The target is a NUDIX hydrolase from Planctomycetota, possibly a single domain of it.

Target sequence: MPTPGETIRQAAALPLRRGRVCLITSRNGKRWVIPKGWIDPGHTAGEAALLEAWEEAGLSGALEREPIGSYLYEKEGQRYHVTVFVMKVIAVAQDWPERSFRQRSWVSPTGFFERIEEADLAEIVRLTVLQHAEEHATV

Starting binder, a minibinder of 78 residues: MKKLKKKFFDDDDDDDKEFFIFQMKHFFKPLLEYSGDDYDFTEDDMKEFDKFMKKQHPKYNFLIKFFFKFLKKFFFKK

Backbone model:
């Protein structure tokens, strides 16, 4: 149990496949989120992100080596630091550990911004999209 | 925050090796623990994975080739 005032470290995977983003429902089913969880002792942030992508969303693949950003949020007096990685999704399972209580959906980039309620996450993703567009611009 | 003992052994190759090994292990682990029959995983996905891993981990190009040869037989030559 973390103590008040201590920041809990988390890692998240932004799962990309064939031009779409994978979202899952939160545990209570009321929000669309990306796979995310605590960074357990003995794991790096990237390792935690891959583990959570499998456990929560049934996704297998690889991470881009460098995170695309991080953000802080607060809930019930507890601070959380989330490191976000782009995940290249290669294989998608139809049965996975949390299938029984998670919905999974593949959305366009526009659909992502329409559904995600975490503003700091959305900003990180928007910056990443702009960077990729600049690298592949037709003009 | 800084790790002084890592200074003597800090090599980008060592960190890349651990990251590569972790990614290969964790891609493979669900295939061993869950049925592969229900995976959406095509030959085009495998080609993308191969290119991605070789670009990110060029030092392990040969090992990546060998691993994907095995995966191709496992998934597409049943």
């Amino acid at each position: 149990m973390p103590t008040p005032g201590e920041t809990i470290r988390q890692a998240a995977a932004l799962p990309l496949r064939r031009g779409r983003v994978c979202l899952i429902t939160s545990r209570n089913g009321k929000r669309w989120v990306i796979p995310k969880g605590w960074i357990d002792p003995g794991h790096t942030a990237g390792e935690a992100a891959l583990l959570e992508a499998w456990e929560e969303a049934g996704l297998s693949g690889a991470l881009e080596r460098e995170p695309i950003g991080s953000y802080l949020y607060e809930k019930e007096g507890q601070r959380y630091h989330v490191t976000v990685f782009v995940m290249k999704v290669i294989a998608v399972a139809q049965d996975w550990p949390e299938r029984s209580f998670r919905q999974r959906s593949w959305v366009s980039p526009t659909g992502f911004f329409e559904r995600i309620e975490e503003a700091d996450l959305a900003e990180i993703v928007r910056l990443t999209v702009l960077q990729h567009a600049e690298e592949h611009a037709t003009v | 925050m800084k790790k002084l003992k890592k200074k003597f052994f800090d090599d980008d190759d060592d960190d890349d090796k651990e990251f590569f090994i972790f990614q290969m292990k964790h891609f493979f682990k669900p295939l061993l623990e869950y049925s592969g029959d229900d995976y959406d995983f095509t030959e085009d996905d495998m080609k993308e994975f191969d290119k991605f891993m070789k670009k990110q981990h060029p030092k392990y190009n040969f090992l990546i080739k060998f691993f994907f040869k095995f995966l191709k037989k496992f998934f597409f030559k049943k």

Every structure and every effect on binding described here comes from a computer model, not from an experiment.

The first reference, meaning the best design so far, is the starting binder. Its Gln23, in the second helix, packs against the target's Leu50 and Ala62, and its side chain hydrogen-bonds to the backbone of the target's Leu63. What happens with the swap p.Gln23Leu, which keeps a similar bulk but gives up the polar group?

The mutant ranks far worse, and the reference stands. The model no longer places the binder on the target with any confidence, so there are no new contacts to read. A likely reason is that leucine cannot make the hydrogen bond to Leu63.

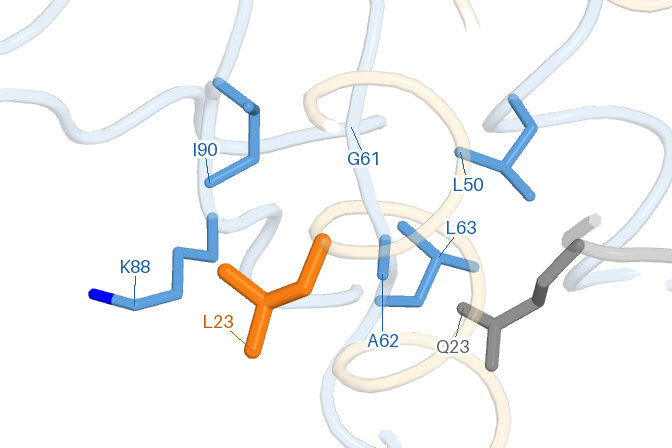
Close-up of p.Gln23Leu laid onto the earlier design's pose, with the old side chain in gray, the new one in orange and the target's residues, including Leu50, Ala62 and Leu63, in blue. The close-ups each come from a single predicted structure, whose polar contacts are dashed; the text counts only contacts that most of the models share.

Also in the second helix, the binder's His26 rests on the target's Leu51. How does the complex respond to p.His26Val, which trades a ring for a small branched side chain?

This swap is predicted to impair binding severely, so the reference is unchanged. Val26 sits against the target's Leu50 instead of Leu51, while the binder's Phe49 picks up contacts with Gly61 and Ala62. The smaller side chain probably covers the leucines less well, though the contacts alone hardly account for so large a drop.

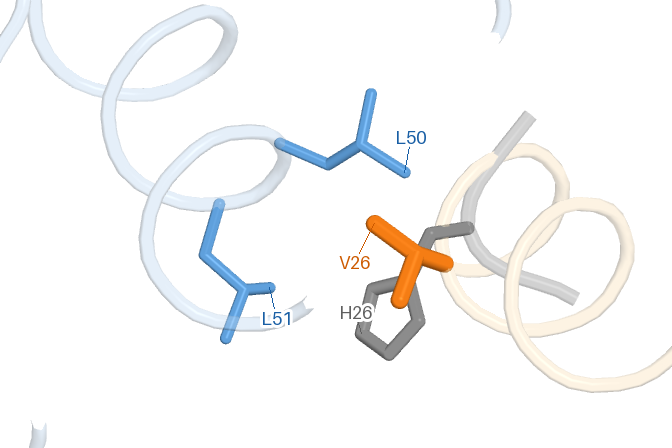
Close-up of p.His26Val beside the target's Leu50 and Leu51.

The binder's Phe19, in the second helix, packs against the target's Leu63 and Arg65. The swap p.Phe19Tyr keeps the aromatic ring and adds a hydroxyl. Is that a small change or a big one?

It is a big one: the mutant is predicted to destabilize the complex strongly, and it is not carried forward. Tyr19 only grazes Leu63, Glu64 and Arg65, where Phe19 had packed firmly. The added polar group may suit this spot poorly.

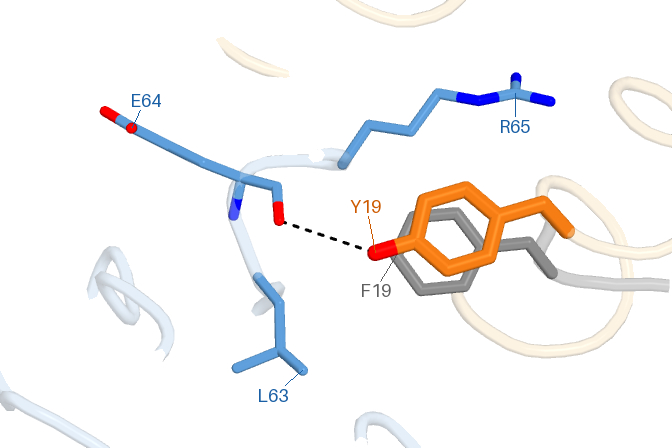
Close-up of p.Phe19Tyr near the target's Leu63, Glu64 and Arg65.

Back at Gln23, with its packing on Leu50 and Ala62 and its hydrogen bond to the Leu63 backbone, what does p.Gln23Ala do by cutting the side chain down to a single methyl group?

It ranks far worse than the reference, which stays in place. Once more the model finds no binding pose it can trust. Alanine has neither the reach nor the polar group of glutamine, and the loss of either could plausibly matter.

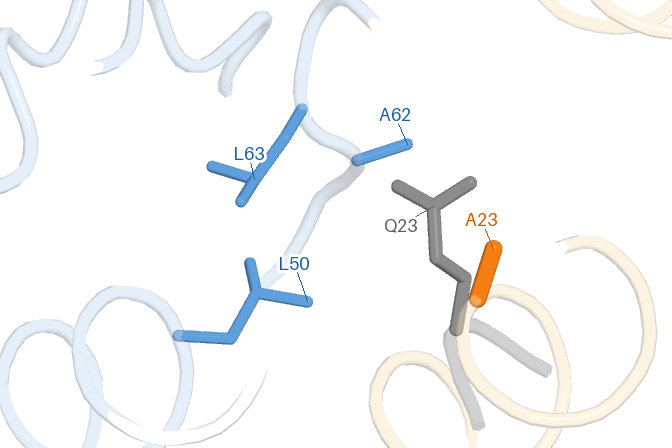
Close-up of p.Gln23Ala with the target's Leu50, Ala62 and Leu63.

Pro30, in the second helix, packs on the target's Trp54. Would the large aromatic side chain of p.Pro30Phe change how the binder meets that tryptophan?

The contacts grow, yet the mutant ranks far worse and is dropped. Phe30 touches Trp54, Ser60, Ala91 and Ala93, and the binder's Phe49 gains Gly61 and Ala62. In exchange, the binder's Phe27 loses Ser60, and its Gln56 loses a side-chain hydrogen bond to the Leu63 backbone. Those two losses may contribute, but the contacts do not clearly explain the size of the fall.

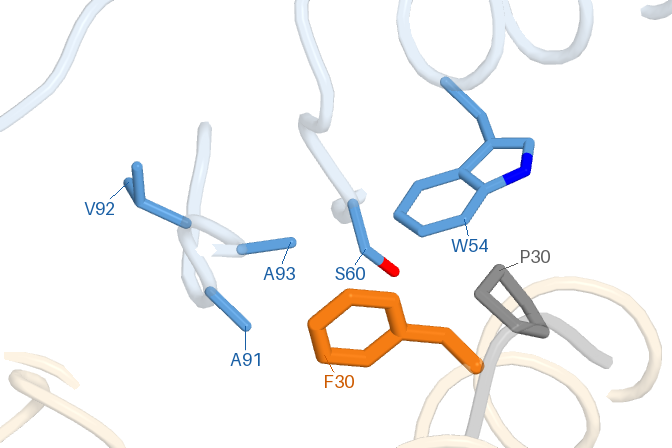
Close-up of p.Pro30Phe around the target's Trp54, Ser60, Ala91, Val92 and Ala93.

In the loop that follows the second helix, the binder's Asp38 pairs with the target's Gln94 through a hydrogen bond between the two backbones. The swap p.Asp38Ile alters only the side chain. Does the backbone contact survive?

It does not, and the mutant is predicted to impair binding by a wide margin, leaving the reference as it was. Ile38 merely brushes Val92, and Gln56 again loses its hydrogen bond to the Leu63 backbone. A greasy side chain is probably a poor match for this polar stretch of the target.

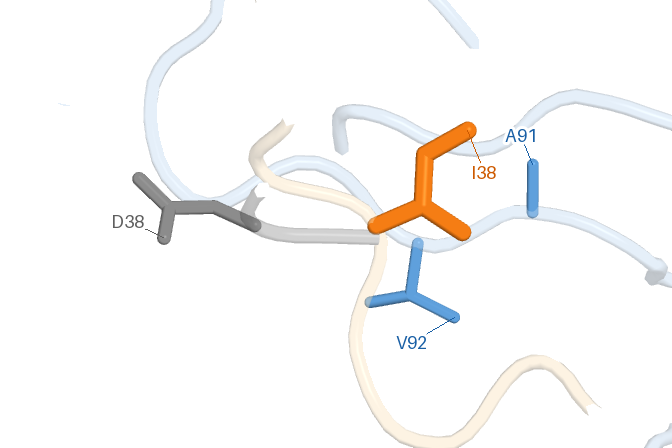
Close-up of p.Asp38Ile near the target's Ala91 and Val92, with the old binder laid onto the new pose.

At Gln23, whose side chain packs on Leu50 and Ala62 and bonds to the Leu63 backbone, how does the branched, nonpolar side chain of p.Gln23Ile fare?

It ranks far worse, and the reference holds. The model offers no reliable pose for this mutant either. Like leucine and alanine, isoleucine lacks a side chain able to hydrogen-bond to Leu63, which is the likeliest shared weakness of the three.

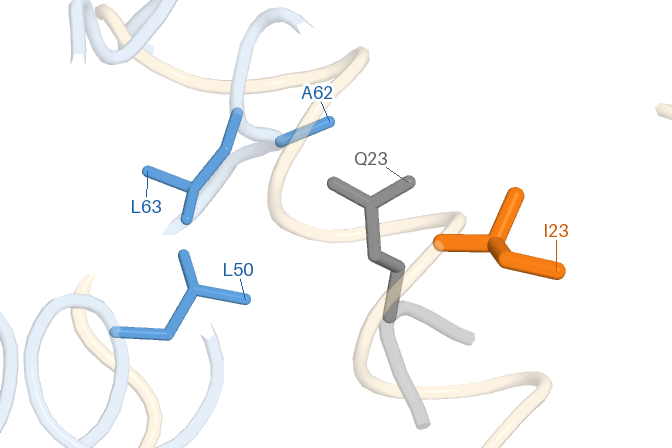
Close-up of p.Gln23Ile laid onto the earlier design's pose, with the target's Leu50, Ala62 and Leu63.

Two swaps now arrive together. In the loop, p.Tyr39Phe removes a hydroxyl from a residue that packs on the target's Trp54, Ala91 and Ala93. In the third helix, p.Phe49Leu replaces an aromatic ring that packs on Ile90. What does the pair do?

The double mutant is predicted to destabilize the complex strongly, so neither swap is kept. Phe39 holds its three contacts and adds Val92, while Leu49 still packs on Ile90. The contacts do not explain the result, and the pair alone cannot show which swap is responsible.

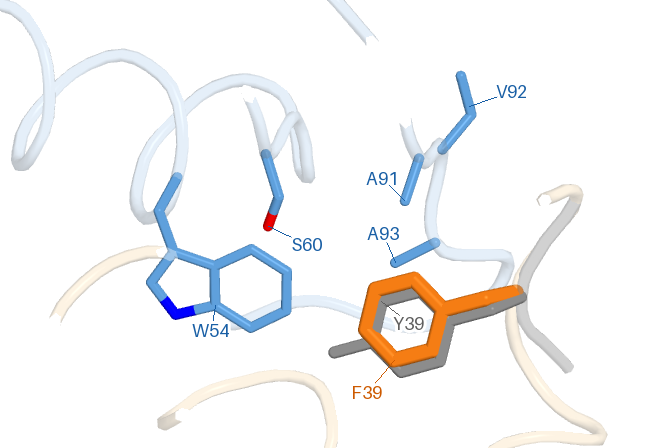
Close-up of p.Tyr39Phe from the double mutant, with the target's Trp54, Ser60, Ala91, Val92 and Ala93.

Another loop tyrosine, the binder's Tyr34, packs on the target's Trp54 and Asp95. If p.Tyr34Phe takes away its hydroxyl, is anything lost?

Hardly anything in rank: the mutant comes out level with the reference, which stays as it is. Phe34 keeps Trp54 but lets go of Asp95, and Gln56 loses its hydrogen bond to the Leu63 backbone. The ring on Trp54 seems to be the part that counts here.

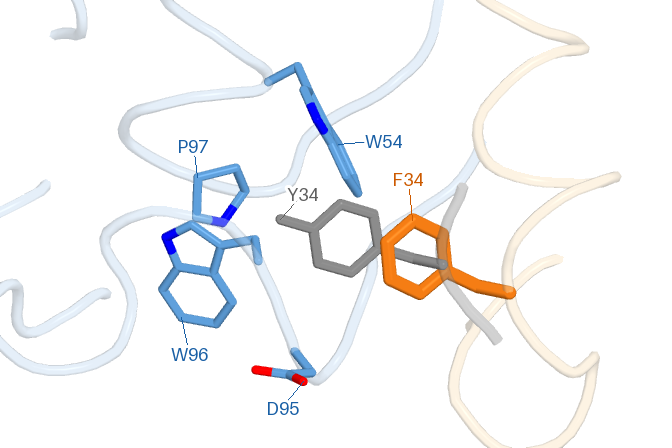
Close-up of p.Tyr34Phe near the target's Trp54, Asp95, Trp96 and Pro97.

The binder's Phe41, at the end of the same loop, packs on the target's Ile90 and Ala91. What follows from p.Phe41Leu, which stays nonpolar but gives up the ring?

The mutant ranks worse, and the reference remains. Leu41 touches the same Ile90 and Ala91, and Phe49 gains Ala62. With so little changed in the contacts, the cause is unclear; a less snug fit from the smaller side chain is one possibility.

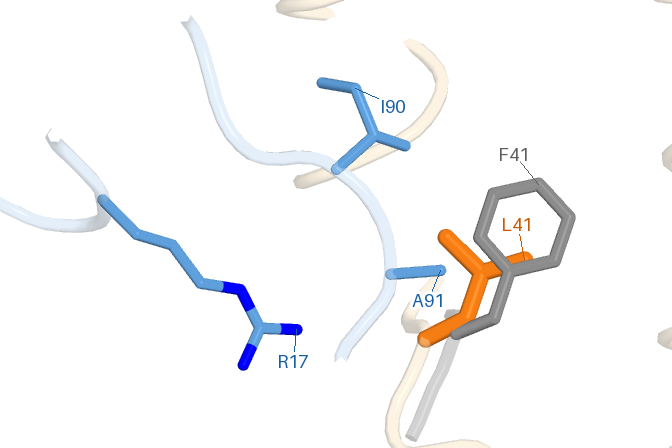
Close-up of p.Phe41Leu near the target's Arg17, Ile90 and Ala91.

Phe49, in the third helix, packs on the target's Ile90. This time it changes alone, through p.Phe49Met, to a long, flexible, nonpolar side chain. Can methionine stand in for the ring?

Not well, according to the model: the swap is predicted to impair binding, and it is set aside. Met49 reaches Gly61 and Lys88 as well as Ile90, but contacts elsewhere fall away: Phe27 with Ser60, Phe41 with Ile90, and Gln56 with the Leu63 backbone. The rigid aromatic ring may simply hold this patch together better.

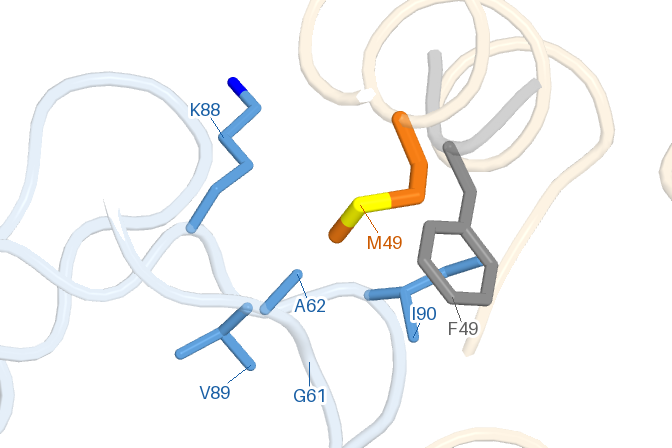
Close-up of p.Phe49Met with the target's Gly61, Ala62, Lys88, Val89 and Ile90.

Met53, one turn further along the third helix, makes only slight contact with the target's Ala62. Does it matter if p.Met53Glu puts a negative charge there?

The mutant ranks far worse, and the reference is kept. No dependable pose emerges. A charge in place of a nonpolar side chain is a plausible problem, but so faint an original contact does not explain so large an effect.

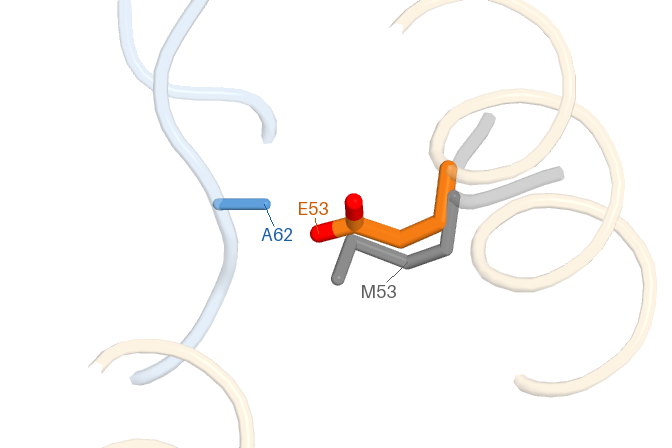
Close-up of p.Met53Glu near the target's Ala62.

Tyr39 packs on the target's Trp54, Ala91 and Ala93. What does p.Tyr39Phe do by itself, without a change at position 49?

It ranks better and becomes the new reference. Phe39 keeps all three contacts, and the binder's Phe22 adds one with Gly46. Losing a hydroxyl among largely nonpolar neighbors probably helps. The comparison also suggests that p.Phe49Leu is what weighs on the earlier double mutant.

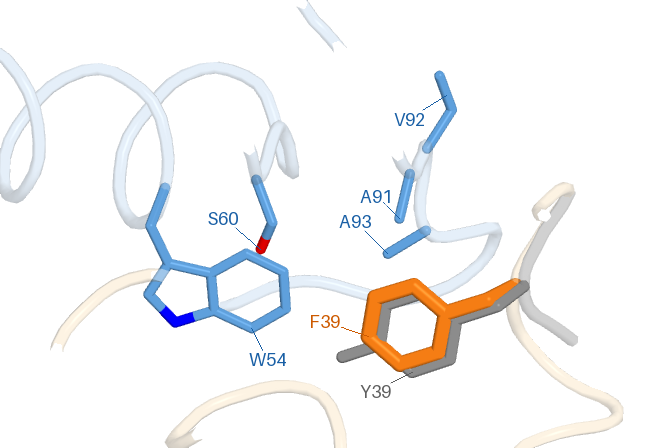
Close-up of p.Tyr39Phe with the target's Trp54, Ser60, Ala91, Val92 and Ala93.

With Phe39 in place, attention returns to its neighbor Asp38, which shares a backbone-to-backbone hydrogen bond with the target's Gln94. How does p.Asp38Asn, nearly the same size but uncharged, compare?

This swap is predicted to improve binding, and it joins Phe39 in the reference. Asn38 retains the bond with Gln94, packs on Asp95, and adds a side-chain hydrogen bond to the Asp95 backbone. Elsewhere, the backbone of the binder's Asp37 bonds to Gln94, and Glu48 packs on Lys88. Removing a negative charge beside the target's own aspartate is a likely benefit.

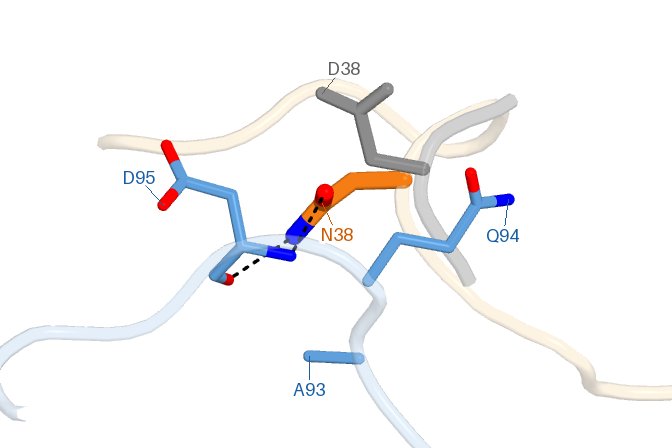
Close-up of p.Asp38Asn with the target's Ala93, Gln94 and Asp95.

Gln23 still packs on Leu50 and Ala62 and bonds to the Leu63 backbone. The swap p.Gln23Glu keeps its length and polarity but brings in a negative charge. Is that close enough?

Evidently not: the mutant ranks far worse, and the reference keeps Gln23. The model again fails to settle on a pose. Since glutamate can also form hydrogen bonds, polarity alone seems insufficient, and the neutral amide appears to be what fits.

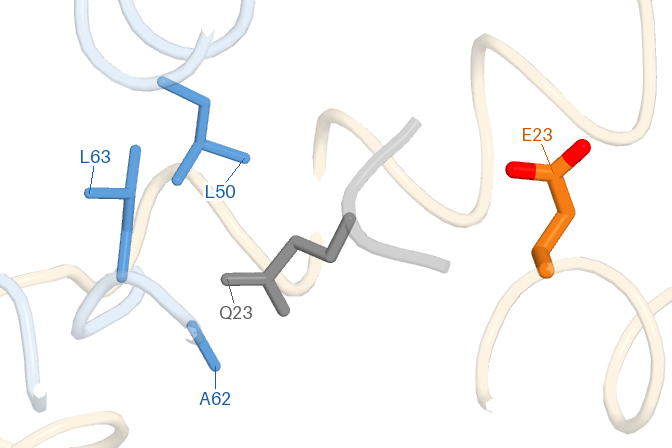
Close-up of p.Gln23Glu laid onto the earlier design's pose, with the target's Leu50, Ala62 and Leu63.

Two more swaps come as a pair. In the second helix, p.Phe19Trp enlarges the ring that packs on Leu63 and Arg65. In the loop, p.Phe41Ile replaces the ring on Ile90 and Ala91 with a branched, nonpolar side chain. Where does this mutant land?

It is predicted to stabilize the complex, and both swaps enter the reference. Trp19 keeps Leu63 and Arg65 and reaches Phe85, while Ile41 holds the same two residues as before. Glu48 no longer packs on Lys88, and Gln56 loses a hydrogen bond to the Arg65 backbone. The wider aromatic surface of Trp19 may help, but the two swaps are never separated, so neither can claim the gain.

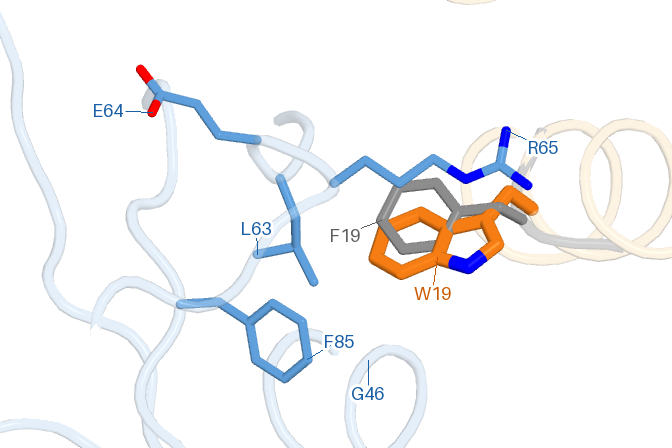
Close-up of p.Phe19Trp with the target's Gly46, Leu63, Glu64, Arg65 and Phe85.

Which design is best overall? It is this one, carrying p.Phe19Trp, p.Asp38Asn, p.Tyr39Phe and p.Phe41Ile, and it is predicted to bind far better than the starting binder.

Best design: MKKLKKKFFDDDDDDDKEWFIFQMKHFFKPLLEYSGDNFDITEDDMKEFDKFMKKQHPKYNFLIKFFFKFLKKFFFKK

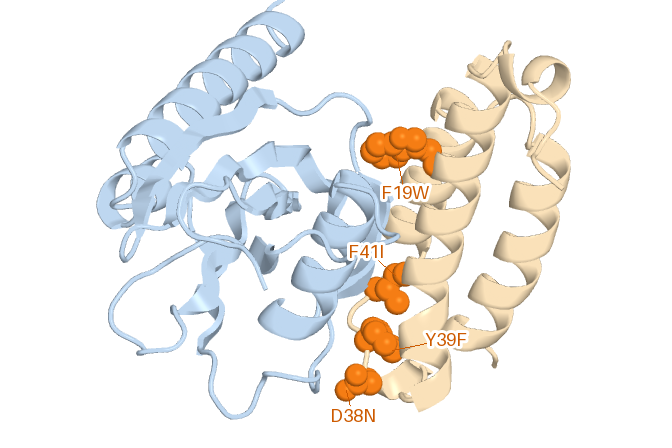
The whole final complex, with the target in pale blue, the binder in pale orange and the side chains that differ from the start shown as orange spheres.

So what does this target want from a binder, as far as the predictions go? At position 23 they favor glutamine, whose neutral amide meets the Leu63 backbone between Leu50 and Ala62; leucine, alanine, isoleucine and glutamate all fare far worse. Position 19 favors a wholly nonpolar or tryptophan ring over Leu63 and Arg65, since tyrosine does badly, though the benefit of tryptophan is seen only alongside p.Phe41Ile.

Around Trp54, aromatic side chains serve well at positions 34 and 39. Phenylalanine is preferred at 39, while tyrosine and phenylalanine are about equal at 34. Proline is the better choice at 30, even though phenylalanine there makes more contacts. Position 38, facing Gln94 and Asp95, calls for a small polar side chain, with asparagine ahead of aspartate and isoleucine far behind.

Against Ile90, position 49 favors phenylalanine: methionine ranks worse, and leucine looks unfavorable by comparison. Position 41 needs a nonpolar side chain, but whether isoleucine truly beats phenylalanine is open, and leucine does not. Histidine at 26 is preferred to valine, and methionine at 53 to glutamate.

The binder's acidic residues also pair with basic ones on the target: Asp16 with Arg65, Asp40 with Arg17, Asp45 with Arg17 and Arg18, and Glu48 with Lys88. No swap tests these salt bridges, but matching opposite charges makes them sensible to keep. The things to avoid are a charge or a purely nonpolar side chain at 23, a greasy one at 38, and the assumption that more contacts mean a better predicted binder.